# A helical minibinder for a Bradyrhizobium DUF465 protein

A phenylalanine sits on a helix of the target, a DUF465 domain-containing protein from Bradyrhizobium, with leucines nearby and charged side chains around the rim.

Target sequence: MTMDEKLACLRAHRNNIHRYRRLLSTRLSDLEREFLIKRLSEEQSAIDALSATTFPFSINFGGPTPGAASRVA

Starting minibinder, 79 residues: PSPEEIRERRAREISRIFRGILGDIARDAERTGKIEEGRAVWRSVVDGAREYAKKYDLEEAVAQVVAELAKLYPELAKN

Predicted structure:
């Protein structure tokens, strides 16, 4: 997935969250409201996941710290 | 109301709002040309709706909407 694709995905998820918030302010059945609330939470999670992969944590050329305990995957 | 009538009402309600949301996403992507953006949201919405449907025994209703719209918007359903 390219950087361009990641940025486009982030924008789309944000727009969809806005759509859900607008729908939630209208008259809805209990089922419709519950569905939208769940979808809104999942869209926020998708944004968090994409943001983490789109903006890598500070790129350091120091590499792994020497002497650190072995990592477990 | 019978359990069957409640399920049918729920299926109609979820199908209506889900079809509207998914269709809007697809039409926006085609109108703006931002297919990658639309595809990502399409997949997220479909996955979430399927998970929700499984909990409430509405899987058939959601699957039917997805199949219907995938025929209309194959570029969004690709992948």
């Amino acid at each position: 997935m390219t950087m361009d694709e990641k940025l486009a995905c982030l924008r789309a998820h944000r727009n969809n969250i806005h759509r859900y918030r607008r729908l939630l302010s209208t008259r809805l059945s209990d089922l419709e409201r519950e569905f939208l609330i769940k979808r809104l939470s999942e869209e926020q999670s998708a944004i968090d996941a994409l943001s983490a992969t789109t903006f890598p944590f500070s790129i350091n050329f120091g590499g792994p710290t020497p002497g650190a305990a072995s990592r477990v995957a | 109301p019978s359990p069957e009538e409640i399920r049918e009402r729920r299926a109609r309600e979820i199908s209506r709002i889900f079809r509207g949301i998914l269709g809007d996403i697809a039409r926006d992507a085609e109108r703006t040309g931002k297919i990658e953006e639309g595809r990502a949201v399409w997949r997220s919405v479909v996955d979430g709706a399927r998970e929700y449907a499984k909990k409430y025994d509405l899987e058939e209703a959601v699957a039917q909407v997805v199949a219907e719209l995938a025929k209309l918007y194959p570029e969004l359903a690709k992948n």

Every structure and effect described here is predicted, and no binding has been measured. Each round edits the working design, the best variant so far, and edits carry forward only where stated.

## The contact face of binder helices 1 and 2

Round 1 makes R10L in helix 1, where the arginine lies against target Leu31. The predicted loss is large. The variant cannot be placed reliably on the target, so no contacts explain it.

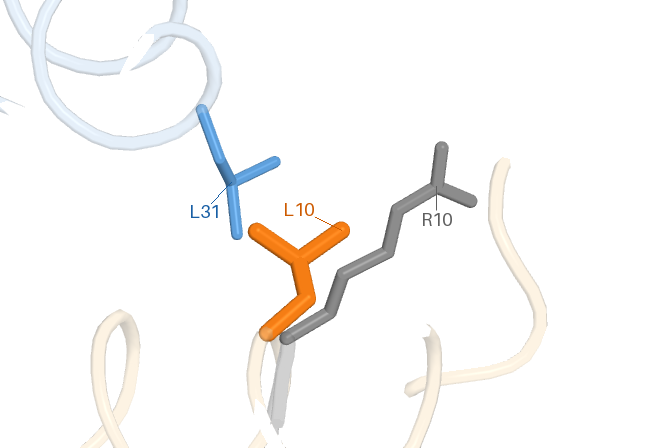
R10L laid onto the earlier pose near target Leu31, with the old side chain gray, the new one orange and the target blue. Only one of the repeated predictions is pictured each time, with dashes for its possible hydrogen bonds; the text goes by what most predictions agree on, which may be fewer bonds.

Round 2 combines I21F and E37L. Binder Ile21 touches target Tyr20 and Leu23, while Glu37, in helix 2, touches target Ala8. The pair is disfavored by the calculation. Its binding mode is uncertain, and neither edit can be blamed alone.

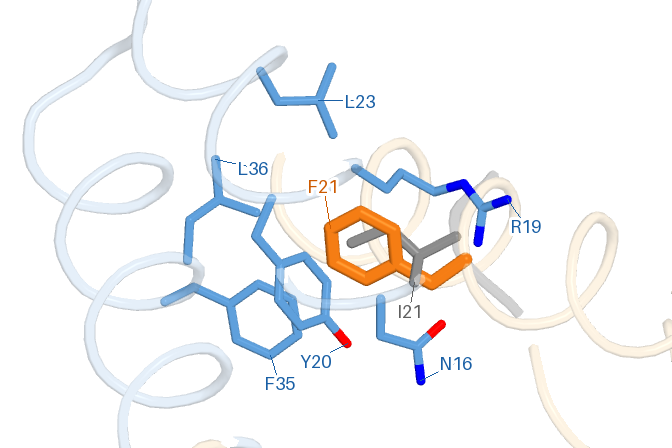
I21F among target Tyr20, Leu23, Phe35 and Leu36.

Round 3 makes Y52F in helix 2. The tyrosine rests on target Leu31, Glu34, Phe35 and Lys38 and hydrogen-bonds to Glu34. The result is a large predicted gain, and Y52F is kept. Phenylalanine preserves the packing without the hydrogen bond, while target Glu34 gains a salt bridge with binder Lys55 and packing from binder Tyr56. Removing the hydroxyl may free that glutamate for better partners.

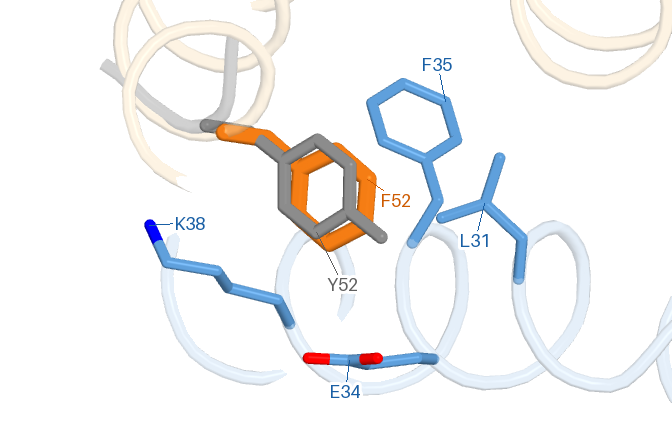
Y52F beside target Leu31, Glu34, Phe35 and Lys38.

Round 4 pairs I25H with V41L. Binder Ile25 grazes target Asn16 and Arg19, and binder Val41 meets target Ala12, His13 and Asn16. The pair is predicted to be neutral. Histidine hydrogen-bonds to target Arg19 and Tyr20, but leucine makes only glancing contacts, so gains and losses may cancel.

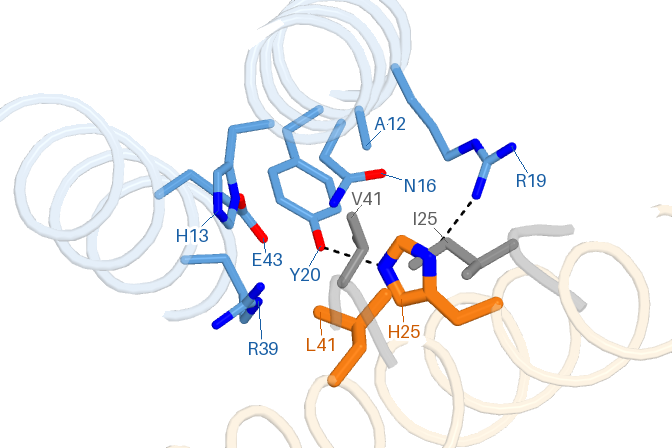
I25H and V41L near target Ala12, Asn16, Arg19 and Tyr20.

## Around target Phe35

Round 5 introduces I17K and A49W. Binder Ile17 sits among target Leu23, Glu32, Phe35 and Leu36, and binder Ala49 touches Phe35 too. The calculation strongly disfavors the pair. Lysine retains only Glu32, while tryptophan stays on Phe35. Charge in a greasy patch, added bulk, or both could be responsible.

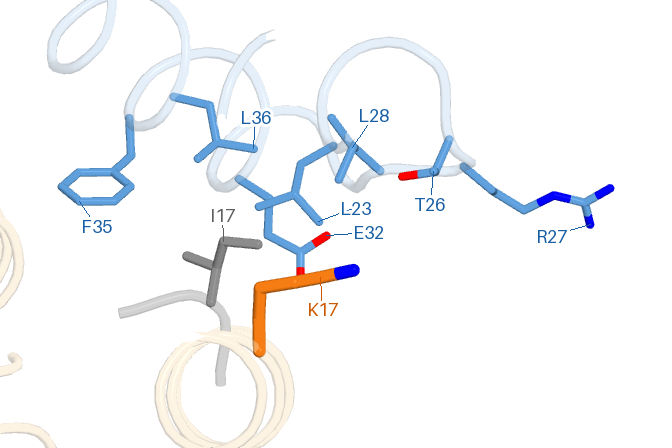
I17K among target Leu23, Glu32, Phe35 and Leu36.

Round 6 tries I17F at that same site with I14V, whose original isoleucine touches target Phe35. The prediction is essentially unchanged. Phenylalanine keeps target Glu32, Phe35 and Leu36 but loses Leu23, and valine only brushes target Leu31. New salt bridges from binder Asp24 to target Arg19 and Arg22 may compensate.

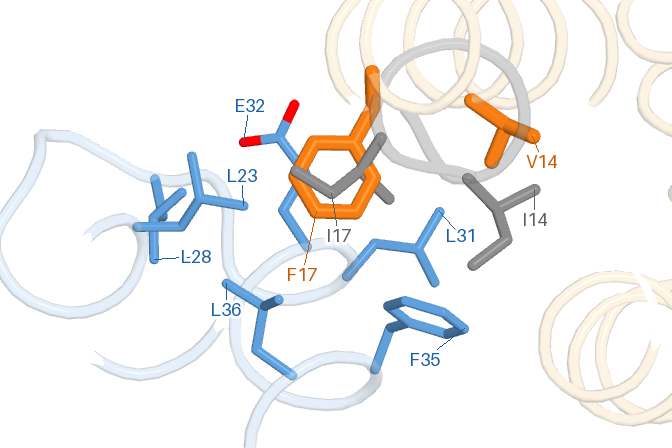
I17F and I14V near target Leu23, Leu31, Phe35 and Leu36.

Round 7 makes F52K, replacing the ring that spans target Leu31, Glu34, Phe35 and Lys38. The edit is predicted to be strongly deleterious. No dependable complex emerges; a flexible, charged chain is probably a poor substitute on this nonpolar surface.

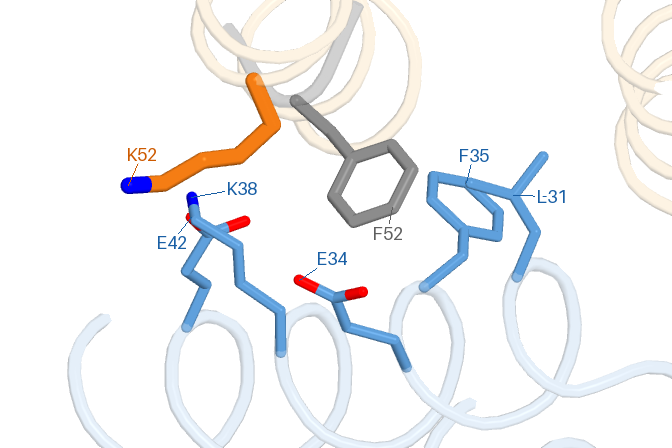
F52K laid onto the earlier pose beside target Leu31, Glu34, Phe35 and Lys38.

Round 8 replaces the same ring through F52M. A large predicted loss follows. Methionine reaches target Leu31, Glu34 and Phe35 but not Lys38, suggesting that the ring's breadth and rigidity matter beyond its hydrophobicity.

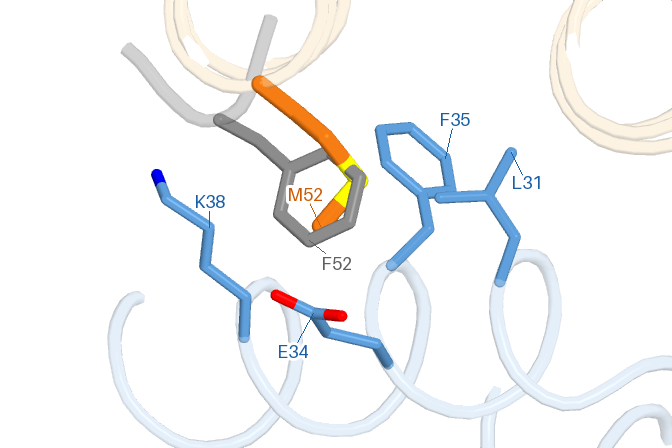
F52M beside target Leu31, Glu34, Phe35 and Lys38.

Round 9 makes V45W in helix 2, where valine lightly touches target Asn16, Tyr20, Arg39 and Glu43. It is heavily disfavored by the calculation. Tryptophan settles against target Tyr20 and Phe35, while binder Ile17 loses Phe35 and binder Glu13 loses packing. The bulky ring may push helix 1 out of place.

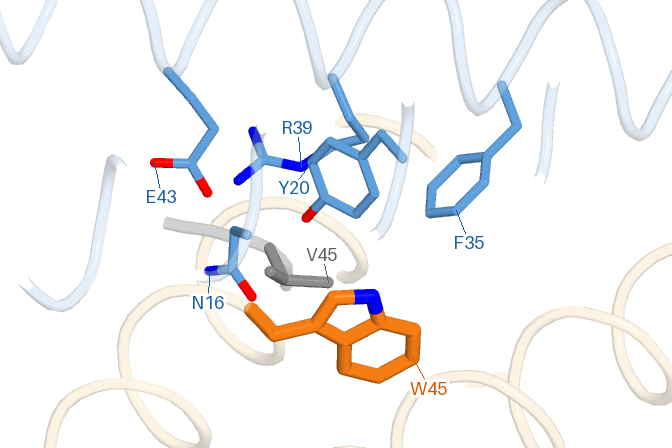
V45W near target Asn16, Tyr20, Phe35 and Arg39.

## Along helix 1 and its neighbours

Round 10 makes E13S. The glutamate hydrogen-bonds to target Ser29, in a loop, and lies against that serine and target Glu32. The edit is predicted to be deleterious. The new serine keeps only Glu32 and is probably too short to reach the loop.

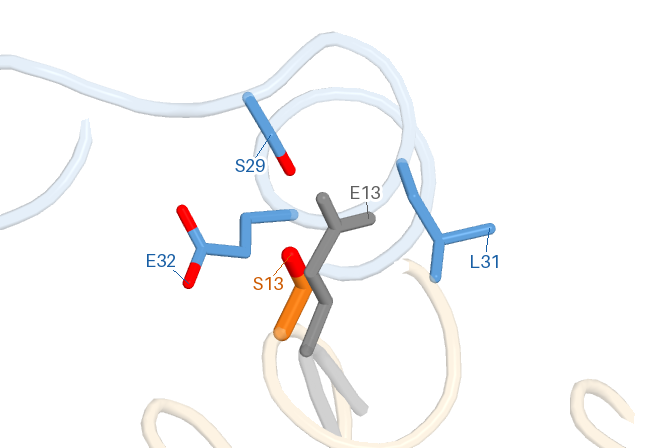
E13S near target Ser29, Leu31 and Glu32.

Round 11 combines F18W and V41L. Binder Phe18 skims target Phe35, and binder Val41 contacts target Ala12, His13 and Asn16. Together the edits give a predicted loss. Tryptophan engages Phe35, leucine drops His13, and binder Glu13 and Phe52 both shed contacts, perhaps because extra bulk shifts the fit.

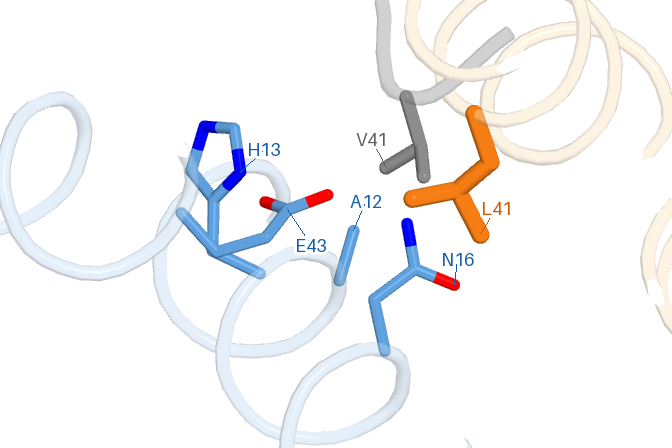
V41L near target Ala12, His13, Asn16 and Glu43.

Round 12 introduces I14L and G20I. Binder Ile14 touches target Phe35, whereas binder Gly20 has no consistent partner. The pair is predicted to be beneficial, and both edits enter the working design. Leucine holds Phe35, the new isoleucine covers target Leu23, and binder Ile21 now reaches Phe35, although binder Val41 and Ser44 lose contacts. Wider nonpolar coverage and a steadier helix without glycine are plausible reasons, but neither edit is tested alone.

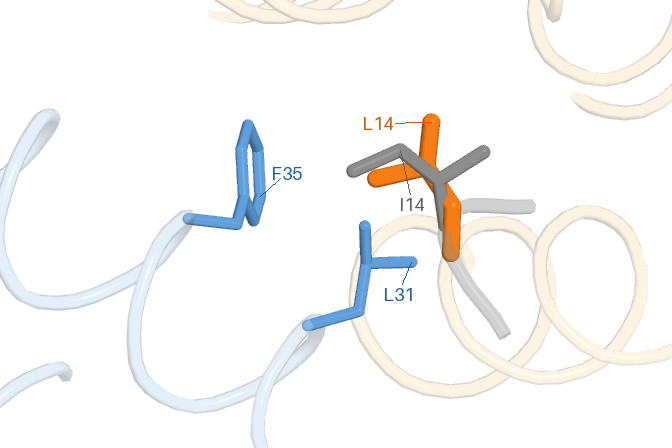
I14L beside target Leu31 and Phe35.

Round 13 makes F18L, replacing a ring at the fringe of target Phe35. The calculation disfavors it. Leucine packs more fully on Phe35, and binder Ser44 regains its hydrogen bond to target Arg39, so the contacts do not explain the loss.

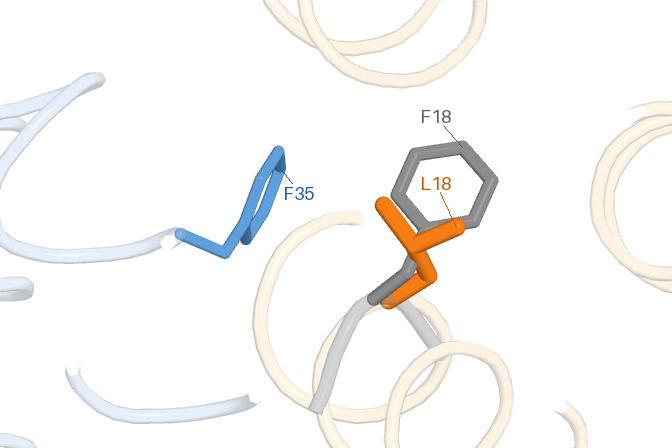
F18L beside target Phe35.

## Helix 3 and the face toward target Leu31 and Arg19

Round 14 makes V66I in helix 3, at a position without lasting target contact. The outcome is a predicted loss. Isoleucine also stays clear of the target, yet binder Leu14 and Ile17 come off target Phe35. A change in the binder's internal packing may be reaching the interface.

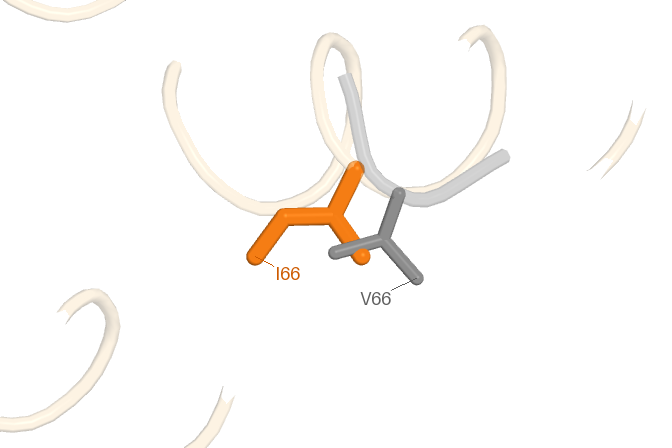
V66I, with no target residue close enough to be drawn.

Round 15 pairs R10F with F52L. Binder Arg10 touches target Leu31, and binder Phe52 covers target Leu31, Glu34, Phe35 and Lys38. The combination is predicted to be deleterious. The new phenylalanine maintains contact with Leu31, but the new leucine loses it. This fits a preference for a ring at position 52, though either edit could contribute.

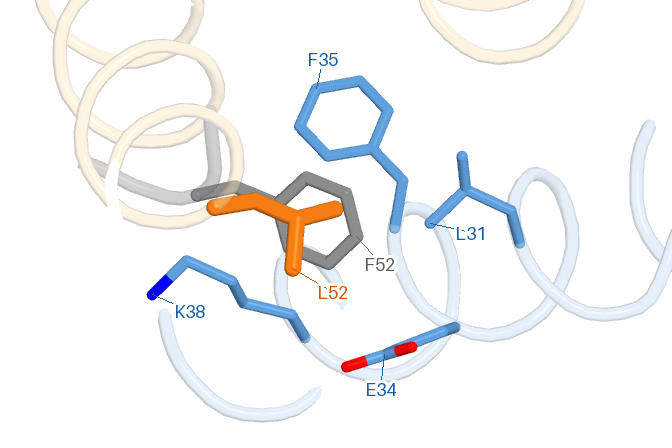
F52L beside target Leu31, Glu34, Phe35 and Lys38.

Round 16 combines L14F and D24A. Binder Leu14 rests on target Phe35, and binder Asp24 forms a salt bridge with target Arg19. The variant is disfavored by the calculation. Both new side chains keep their neighbours, but that bridge disappears, as does one between binder Glu37 and target Arg11. Lost charge pairing is a plausible cause, though the larger ring may share the blame.

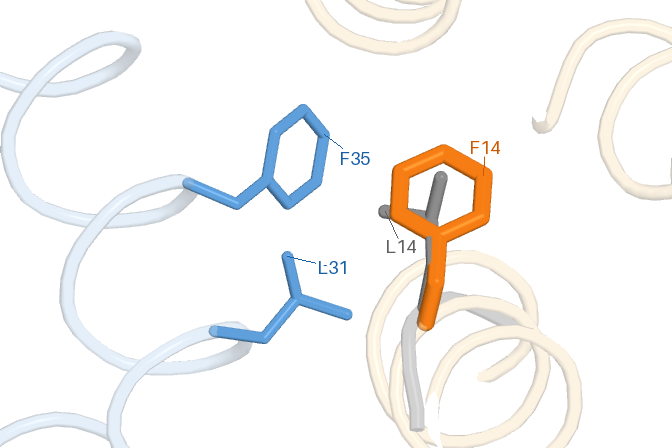
L14F beside target Leu31 and Phe35.

## The whole interface

The best design comes from round 12 and carries I14L, G20I and Y52F. It shows a large predicted gain over the start, with a confidently modelled interface.

Final sequence: PSPEEIRERRARELSRIFRIILGDIARDAERTGKIEEGRAVWRSVVDGAREFAKKYDLEEAVAQVVAELAKLYPELAKN

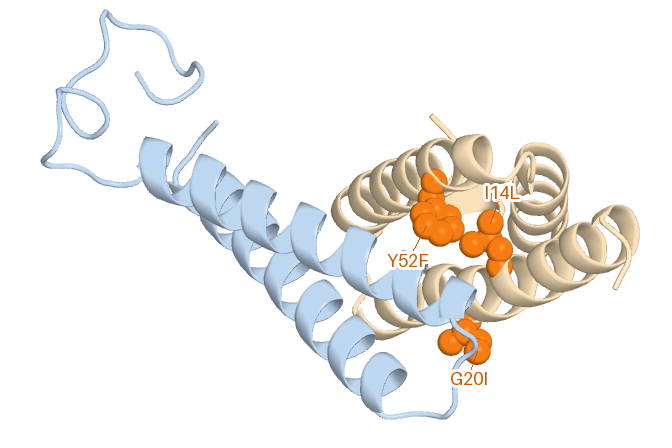
The final complex, with the target pale blue, the binder pale orange and side chains that differ from the start as orange spheres.

The predictions favor a closely fitted nonpolar surface around target Phe35. Binder position 52 shows the clearest preference: phenylalanine fares far better than tyrosine, methionine or lysine. Binder Leu14, Ile17, Ile20 and Ile21 supply medium-sized aliphatic chains across target Phe35 and Leu23, with small Ala49 alongside on helix 2. Phenylalanine at position 17 is tolerated, at least together with I14V.

At the rim, the favored design offers polar partners. Binder Glu13 reaches target Ser29, binder Asp24 and Asp28 pair with target Arg19, and binder Arg16, Glu37 and Lys55 pair with target Glu32, Arg11 and Glu34, respectively.

The calculations argue against leucine at binder position 10, serine at 13 and tryptophan at 45. Lysine at 17, alanine at 24 and tryptophan at 18 or 49 are suspect, though seen only in paired edits. They also favor keeping binder Phe18 and Val66, where even conservative edits bring predicted losses despite little direct contact with the target.